Researcher: The target is ribonuclease E inhibitor RraB from Sphingomonadaceae: MVGAAVIDAVADVEIRWQSHVVTLFDENAEVLRGMRDRGVDLDVERTVDFSHIFPTERDAHNFIQACSKAGFAAVKTTVADMDDFDVTVSKAMTPSCVQISETEDLLGKLASRHNGRADGWGFWSN

The starting binder is a nanobody, numbered sequentially along its chain: EVQLVESGGGVVQPGGSLRLSCVASRITISGDYMAWYRQTPGNQRDWLATIFDDGSKNYADSVKGRFTVSRDNAKNTVYLQMNSLRPEDTALYYCRDSDDDYWGQGTLVTVSS

Structure prediction before any mutation:
Amino acid sequence: MVGAAVIDAVADVEIRWQSHVVTLFDENAEVLRGMRDRGVDLDVERTVDFSHIFPTERDAHNFIQACSKAGFAAVKTTVADMDDFDVTVSKAMTPSCVQISETEDLLGKLASRHNGRADGWGFWSN
Amino acid sequence: EVQLVESGGGVVQPGGSLRLSCVASRITISGDYMAWYRQTPGNQRDWLATIFDDGSKNYADSVKGRFTVSRDNAKNTVYLQMNSLRPEDTALYYCRDSDDDYWGQGTLVTVSS
């Protein structure tokens, strides 16, 4: 099952903080290369989940509404043992580095307007 | 406050093209993005495309590759270039600012053979 390997790769990228000089594109290219090397088929459409963290429930709710108006599907997720509020935005795409990076950057900027931040991405590969 | 006026609709044959315009009033648009929607009778408004301040764009799957949203800040105008039009694109088209709950009267697009 490829889902566990994909989750591990995303988690590793999120935990390994890189300096501000490392671009989002370069980081995601490394992750996607690792997935391909492990046999994940990146040439099929997948539902990619983009995670975001907010300090208050109101901020998360406002982000969800802003996402809906901009055409993104967003849902709150339960954050166990944390005071933070998590929102997952899901988008169907062929997961290319360009598509992932552009989407991550755009949603991260929108989250920042609502006092949140991007917290990684991933997808289930059955 | 912002007033948004849609224009450019009309009657066109399948495969044709139209360019819609959304002109904001002299009051500065206060939101992070502008979006296009459309509505057919008896249905909810469907989101089509969004353009953000930095030029980033997002499209609904049904129009991706056929429609292009663009912005001319000097004219306070957002455009929707619609190519390869199909009968199912027949609808009333609206634009919307991110922070504005206002819906204008829209502009009618009719695609018929």

Where do they meet?

Modeller: Nothing here is measured in a lab; structures and outcomes alike are computed predictions. The nanobody covers a mostly helical surface that includes the target's Ala66, Lys69, Ala70, Leu106, Lys109 and Arg113, along with Gly71 and Phe72 in a loop and Lys91 in a strand. All three of its binding loops, CDR1 to CDR3, take part, as does some framework. Each candidate is compared with the parent sequence, the best design up to that point.

Researcher: Would Tyr33Glu compromise the binder's hold on the target?

Modeller: Yes, the hold is predicted to weaken. Tyr33 in CDR1 hydrogen-bonds to the backbone of the target's Ala66 and rests against Lys69 and Ala70. With glutamate, no reliable pose emerges. A nearby lysine might seem to invite an acid, but that probably cannot make up for losing the ring's surface and reach.

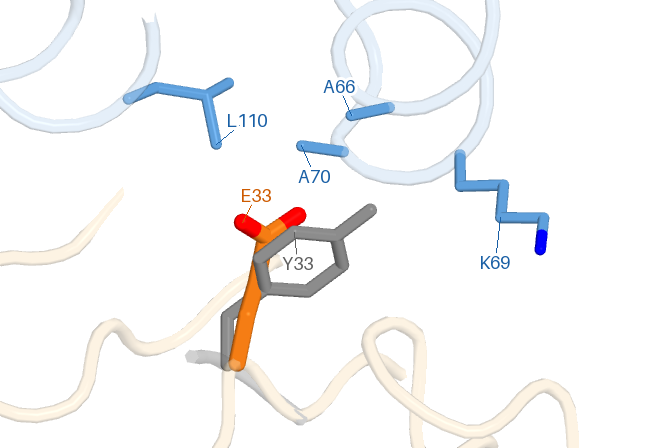
Tyr33Glu on the earlier pose near the target's Ala66, Lys69, Ala70 and Leu110, with the old side chain gray, the new one orange and target residues blue. The close-ups each come from a single predicted structure, whose polar contacts are dashed; the description keeps to bonds found in a majority of the models.

Researcher: Is Gly31Ser a favourable change for binding?

Modeller: Yes, it is predicted to be favourable, and it enters the parent sequence. Gly31 in CDR1 only grazes the target's Arg113, whereas Ser31 hydrogen-bonds to it through its own backbone. The binder's Arg96 also settles against the target's Lys69. Since the new bond does not use the hydroxyl, serine may help by restraining a flexible loop.

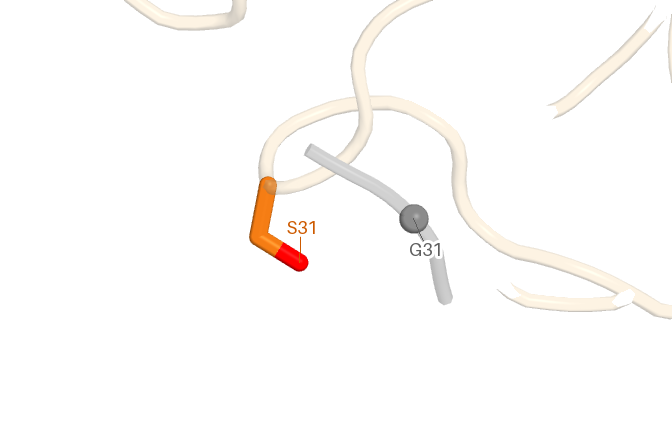
Gly31Ser with the old binder laid onto the new pose, and no target residue near enough to draw.

Researcher: Does Asp54Asn improve or worsen binding?

Modeller: It worsens predicted binding. Asp54 in CDR2 forms a salt bridge with the target's Lys109, and the candidate has no dependable pose. Asparagine keeps almost the same shape, so the negative charge is probably what counts.

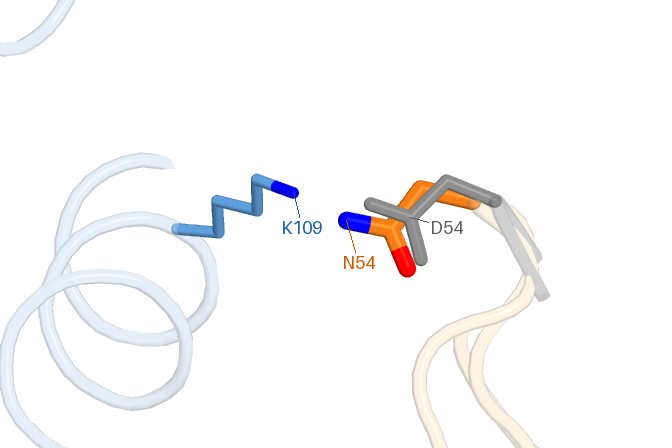
Asp54Asn on the earlier pose, beside the target's Lys109.

Researcher: I need a binder at least as good as the parent sequence. Does Ser98His clear that bar?

Modeller: No, it is predicted to fall far short. Ser98 in CDR3 just brushes the target's Lys69, and with histidine the placement of the binder becomes uncertain. So light a contact explains little, though the ring may be too bulky here.

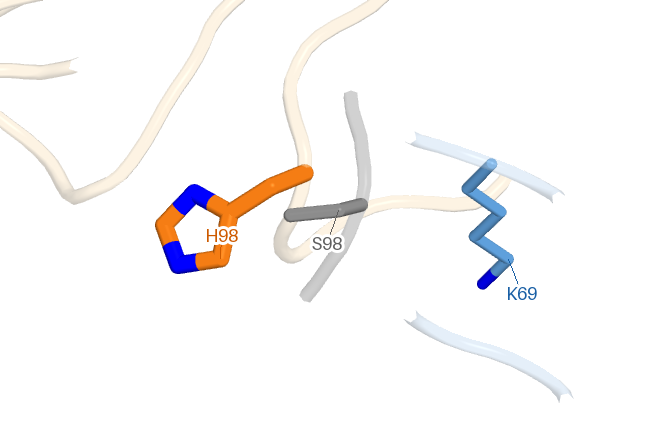
Ser98His beside the target's Lys69.

Researcher: In which direction does Thr50Asp move binding?

Modeller: Steeply downward in the prediction, with no convincing pose. Thr50 in CDR2 lies against the target's Ala70. Aspartate would put a charge against a small nonpolar side chain, probably shedding water without gaining a partner.

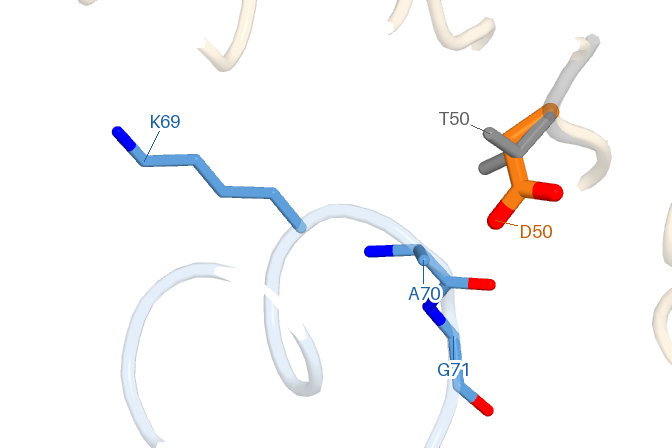
Thr50Asp on the earlier pose, near the target's Lys69, Ala70 and Gly71.

Researcher: Is Asn58Thr tolerated without loss of affinity?

Modeller: No, expected affinity drops sharply. Asn58 in CDR2 hydrogen-bonds to the backbone of the target's Ala70 and sits against Phe72. The candidate finds no reliable pose. Threonine is polar too, but shorter and branched, so it may be unable to reach that backbone.

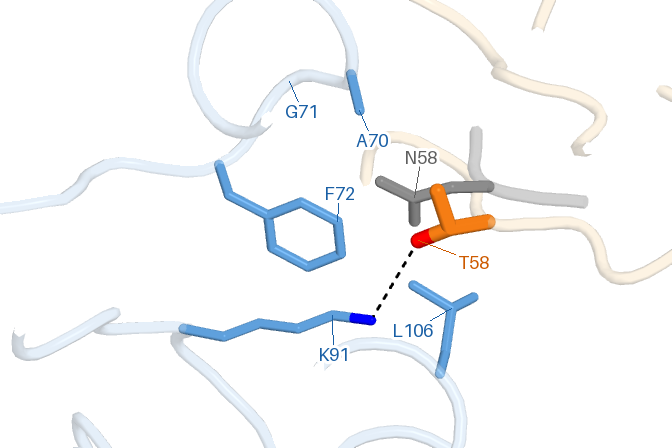
Asn58Thr among the target's Ala70, Gly71, Phe72, Lys91 and Leu106.

Researcher: Is Asp53Ser likely to loosen the binder's hold?

Modeller: Yes, the modelled hold is much weaker. In the parent sequence, Asp53 of CDR2 makes a salt bridge with the target's Arg113. Serine offers neither the charge nor the reach, which may be why no trustworthy pose remains.

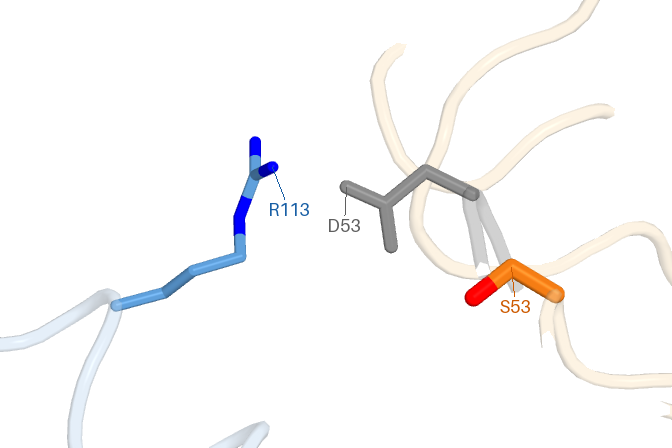
Asp53Ser beside the target's Arg113.

Researcher: Could you say whether Asp101Lys is favourable?

Modeller: It is predicted to be strongly unfavourable. Asp101 in CDR3 pairs with the target's Lys69 in a salt bridge, and the candidate cannot be placed with confidence. Reversing the charge presumably turns attraction into repulsion.

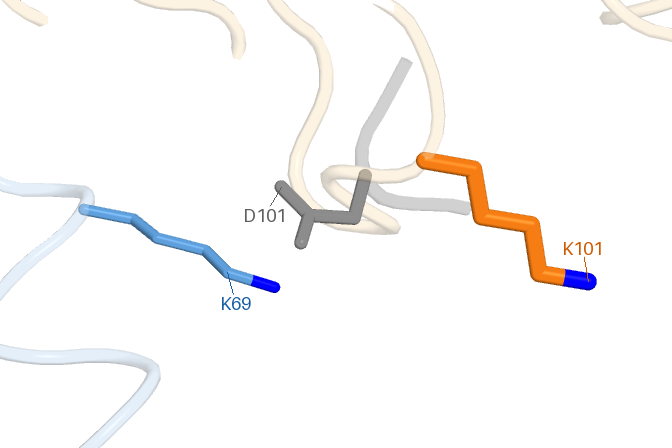
Asp101Lys on the earlier pose, beside the target's Lys69.

Researcher: Can you tell me whether Asn58Leu improves or worsens binding?

Modeller: It greatly worsens computed binding and leaves the pose unresolved. Leucine is about the size of asparagine and might still lie against the target's Phe72, but it cannot hydrogen-bond to the Ala70 backbone. Taken with threonine, this suggests that the position needs a polar group at just the right distance.

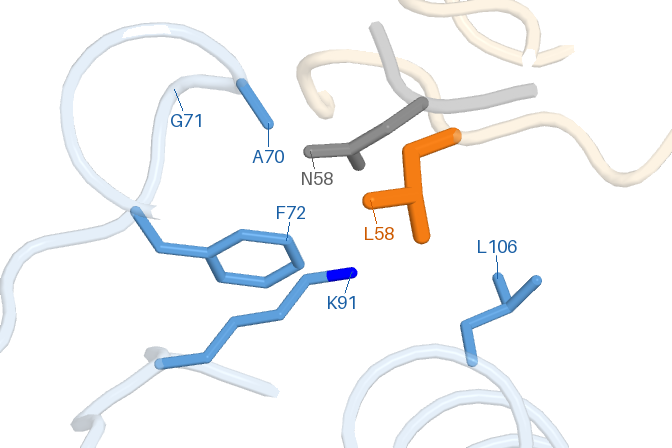
Asn58Leu among the target's Ala70, Gly71, Phe72, Lys91 and Leu106.

Researcher: Does Asp99Lys at least match the parent sequence?

Modeller: No, it falls short in the prediction. Asp99 in CDR3 has a salt bridge to the target's Arg113, and with lysine no dependable pose appears. The likely reason is that a positive charge now faces a positive patch.

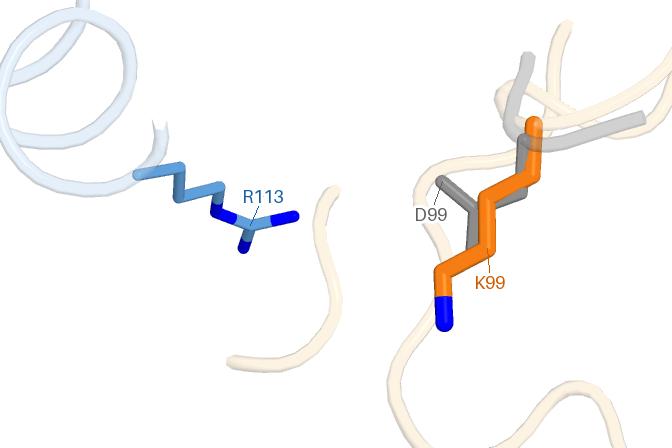
Asp99Lys beside the target's Arg113.

Researcher: Which way does binding go with Asp53Asn?

Modeller: Far downward, as modelled, with no reliable pose. Asparagine preserves the size of aspartate and can hydrogen-bond, yet it cannot form the salt bridge to the target's Arg113. Serine and asparagine both lack the charge, which points to that as the requirement.

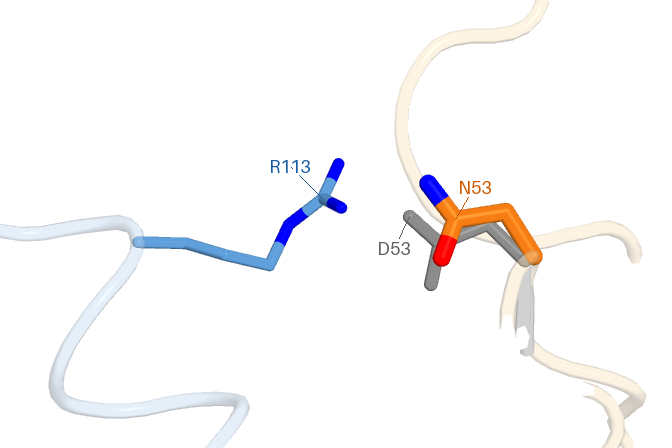
Asp53Asn on the earlier pose, beside the target's Arg113.

Researcher: Can the binder take Lys57Val without losing affinity?

Modeller: Yes, and predicted affinity rises greatly, so the parent sequence now carries Val57 as well as Ser31. Either side chain at this CDR2 position hardly meets the target's Leu106. Elsewhere, the binder's Phe52 gains contact with Lys109 and its Asn58 with Leu106, while its Tyr33 lets go of Ala66, Lys69 and Ala70. The local contact does not explain the gain. Valine may steady the local backbone, or removing a positive charge may ease the approach to a basic surface.

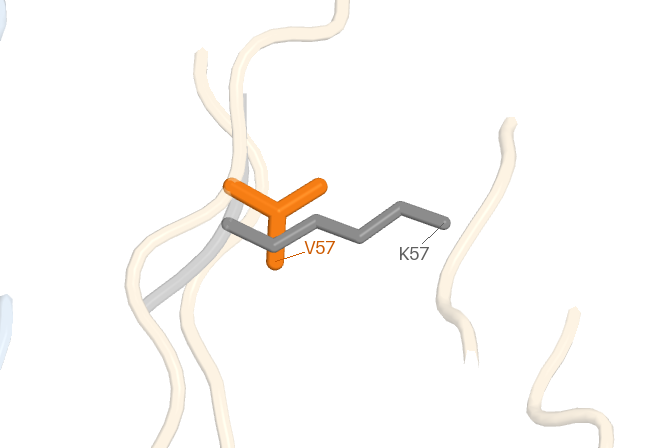
Lys57Val, with no target residue near enough to draw.

Researcher: Would Asp99Asn compromise the hold?

Modeller: Yes, the predicted hold is weaker. The salt bridge to the target's Arg113 goes, Asn99 merely skims Lys69, and the binder shifts. Its Tyr33 trades packing against Arg113 for a hydrogen bond, its Asp53 regains a bridge to that arginine, and its Ser31 loses its bond there. At the target's Ala70, the binder's Phe52 gains contact and Trp47 loses it. The rearrangement apparently does not repay the lost charge.

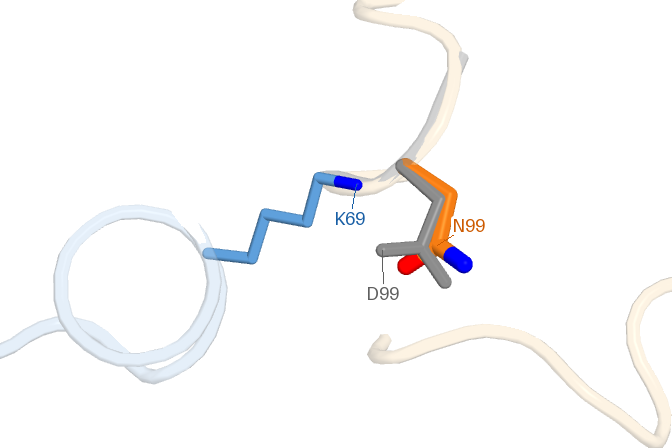
Asp99Asn near the target's Lys69, with the old binder laid onto the new pose.

Researcher: Is Ser56Tyr a favourable mutation?

Modeller: No, the prediction is highly unfavourable. Ser56 in CDR2 hydrogen-bonds to the target's Lys109 in the parent sequence, and the candidate has no convincing pose. Tyrosine also has a hydroxyl, but carries it much farther out, on a ring that probably crowds the helix.

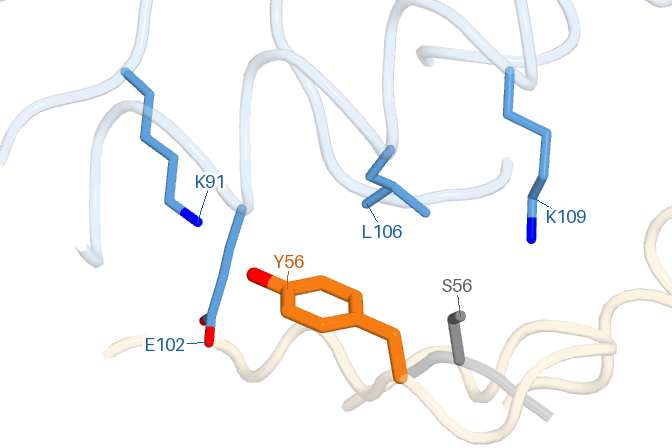
Ser56Tyr among the target's Lys91, Glu102, Leu106 and Lys109.

Researcher: Is Asp99Met expected to improve or worsen binding to the target?

Modeller: It is expected to worsen it greatly, and no trustworthy pose emerges. Methionine cannot replace the salt bridge to the target's Arg113. Positive, neutral polar and nonpolar replacements all lose ground here, which suggests the acid itself matters.

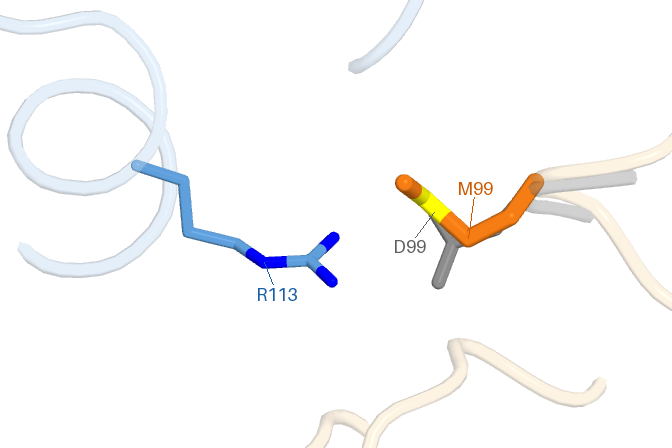
Asp99Met on the earlier pose, beside the target's Arg113.

Researcher: With the parent sequence as the bar, does Ser98Ile clear it?

Modeller: No, it is predicted to miss by a wide margin. Ser98 now lies against the target's Lys69 and hydrogen-bonds to it through its own backbone. Ile98 touches both Lys69 and Ala70 but loses that bond. The binder's Tyr37 gains a bond to the Lys69 backbone, and its Thr50 switches from that backbone to Ala70's. These contacts hardly account for so large a drop, but as with histidine, a bigger side chain seems to fit poorly.

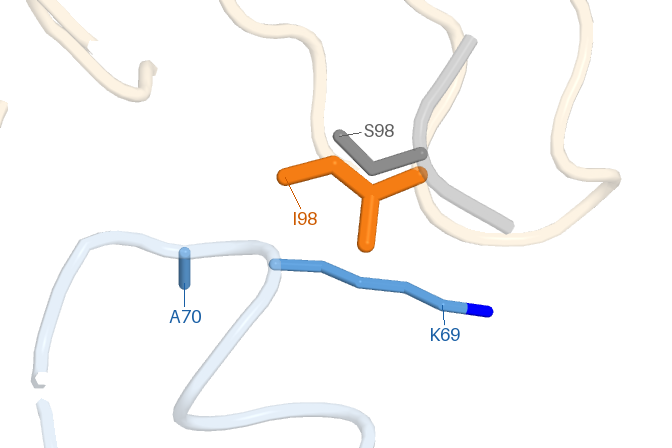
Ser98Ile near the target's Lys69 and Ala70.

Researcher: What is the direction of any change with Phe52Leu?

Modeller: Upward: predicted binding improves, and Leu52 joins the parent sequence. Phe52 in CDR2 rests on the target's Leu106 and Lys109, whereas leucine sits against Ala70 and Leu106, and the pose shifts. The binder's Tyr33 leaves Leu110 and Arg113 to return to Lys69 and Ala70, its Thr50 bonds to the Ala70 backbone, and its Ser31 loses the bond to Arg113. A smaller nonpolar side chain may let the binder settle more snugly around Ala70.

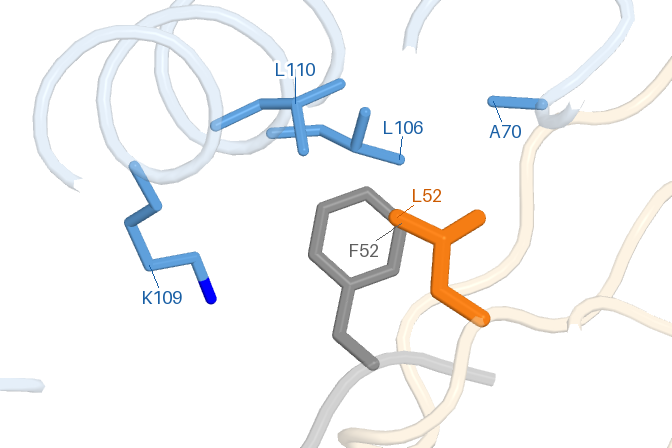
Phe52Leu among the target's Ala70, Leu106, Lys109 and Leu110.

Researcher: Is Leu52Tyr tolerated with affinity intact?

Modeller: No, much of the expected affinity is lost, and no reliable pose remains. Tyrosine restores a ring where leucine fits against the target's Ala70 and Leu106. Phenylalanine does hold a pose here, so the added hydroxyl may be the greater problem, bringing length and polarity to a nonpolar patch.

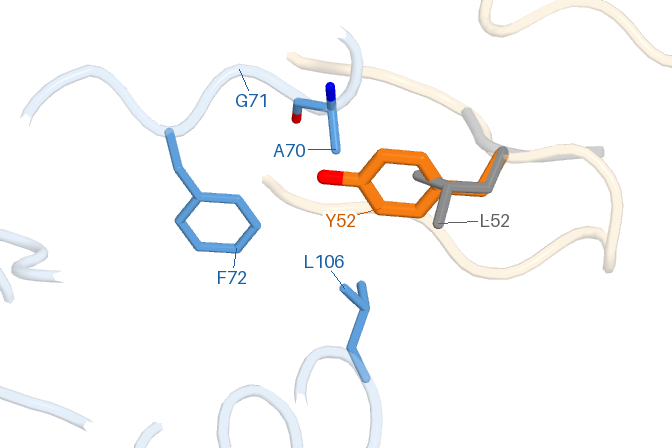
Leu52Tyr on the earlier pose, near the target's Ala70, Gly71, Phe72 and Leu106.

Researcher: Which design is best overall?

Modeller: Gly31Ser + Lys57Val + Phe52Leu, which has a confidently modelled interface and is predicted to bind far better than the start. Its sequence is: EVQLVESGGGVVQPGGSLRLSCVASRITISSDYMAWYRQTPGNQRDWLATILDDGSVNYADSVKGRFTVSRDNAKNTVYLQMNSLRPEDTALYYCRDSDDDYWGQGTLVTVSS

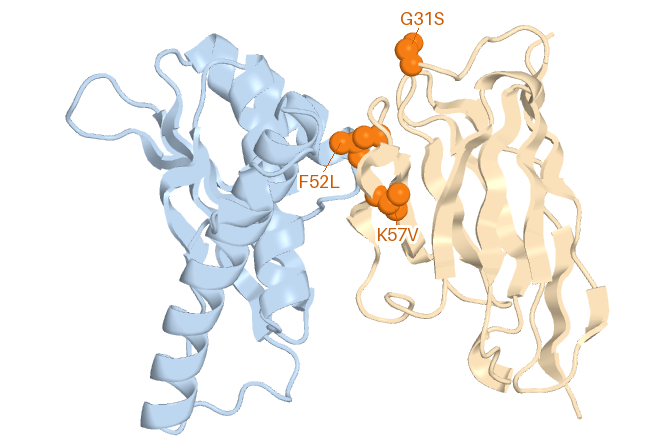
The whole final complex, with the target pale blue, the binder pale orange and side chains that differ from the start as orange spheres.

Researcher: What does this target want from a binder?

Modeller: The predictions favour acids facing its basic residues. In the final design, the binder's Asp53 and Asp54 both bridge to the target's Arg113, and its Asp99 bridges to Lys69. Partners change as the pose moves, but every replacement tried at these positions does worse.

They also favour a close fit around the target's Ala70 and Leu106. The binder's Tyr33 covers Lys69 and Ala70, its compact, nonpolar Leu52 spans Ala70 and Leu106, and its Thr50 and Asn58 hydrogen-bond to the Ala70 backbone, with Asn58 also reaching Phe72 and Lys91. Small serines suit binder positions 56 and 98, while Ser31 and Val57 seem to help indirectly. At the edge, the binder's Tyr59 bonds to the target's Lys91, and framework residues Asp61 and Lys64 meet Gln99 and Glu102, though no candidate tests these.

The predictions argue against neutralising the interface acids, putting lysine at binder position 99 or 101, placing an acid at 33 or 50, or replacing Asn58 with threonine or leucine. They also disfavour bulk at 56 and 98, and tyrosine at 52.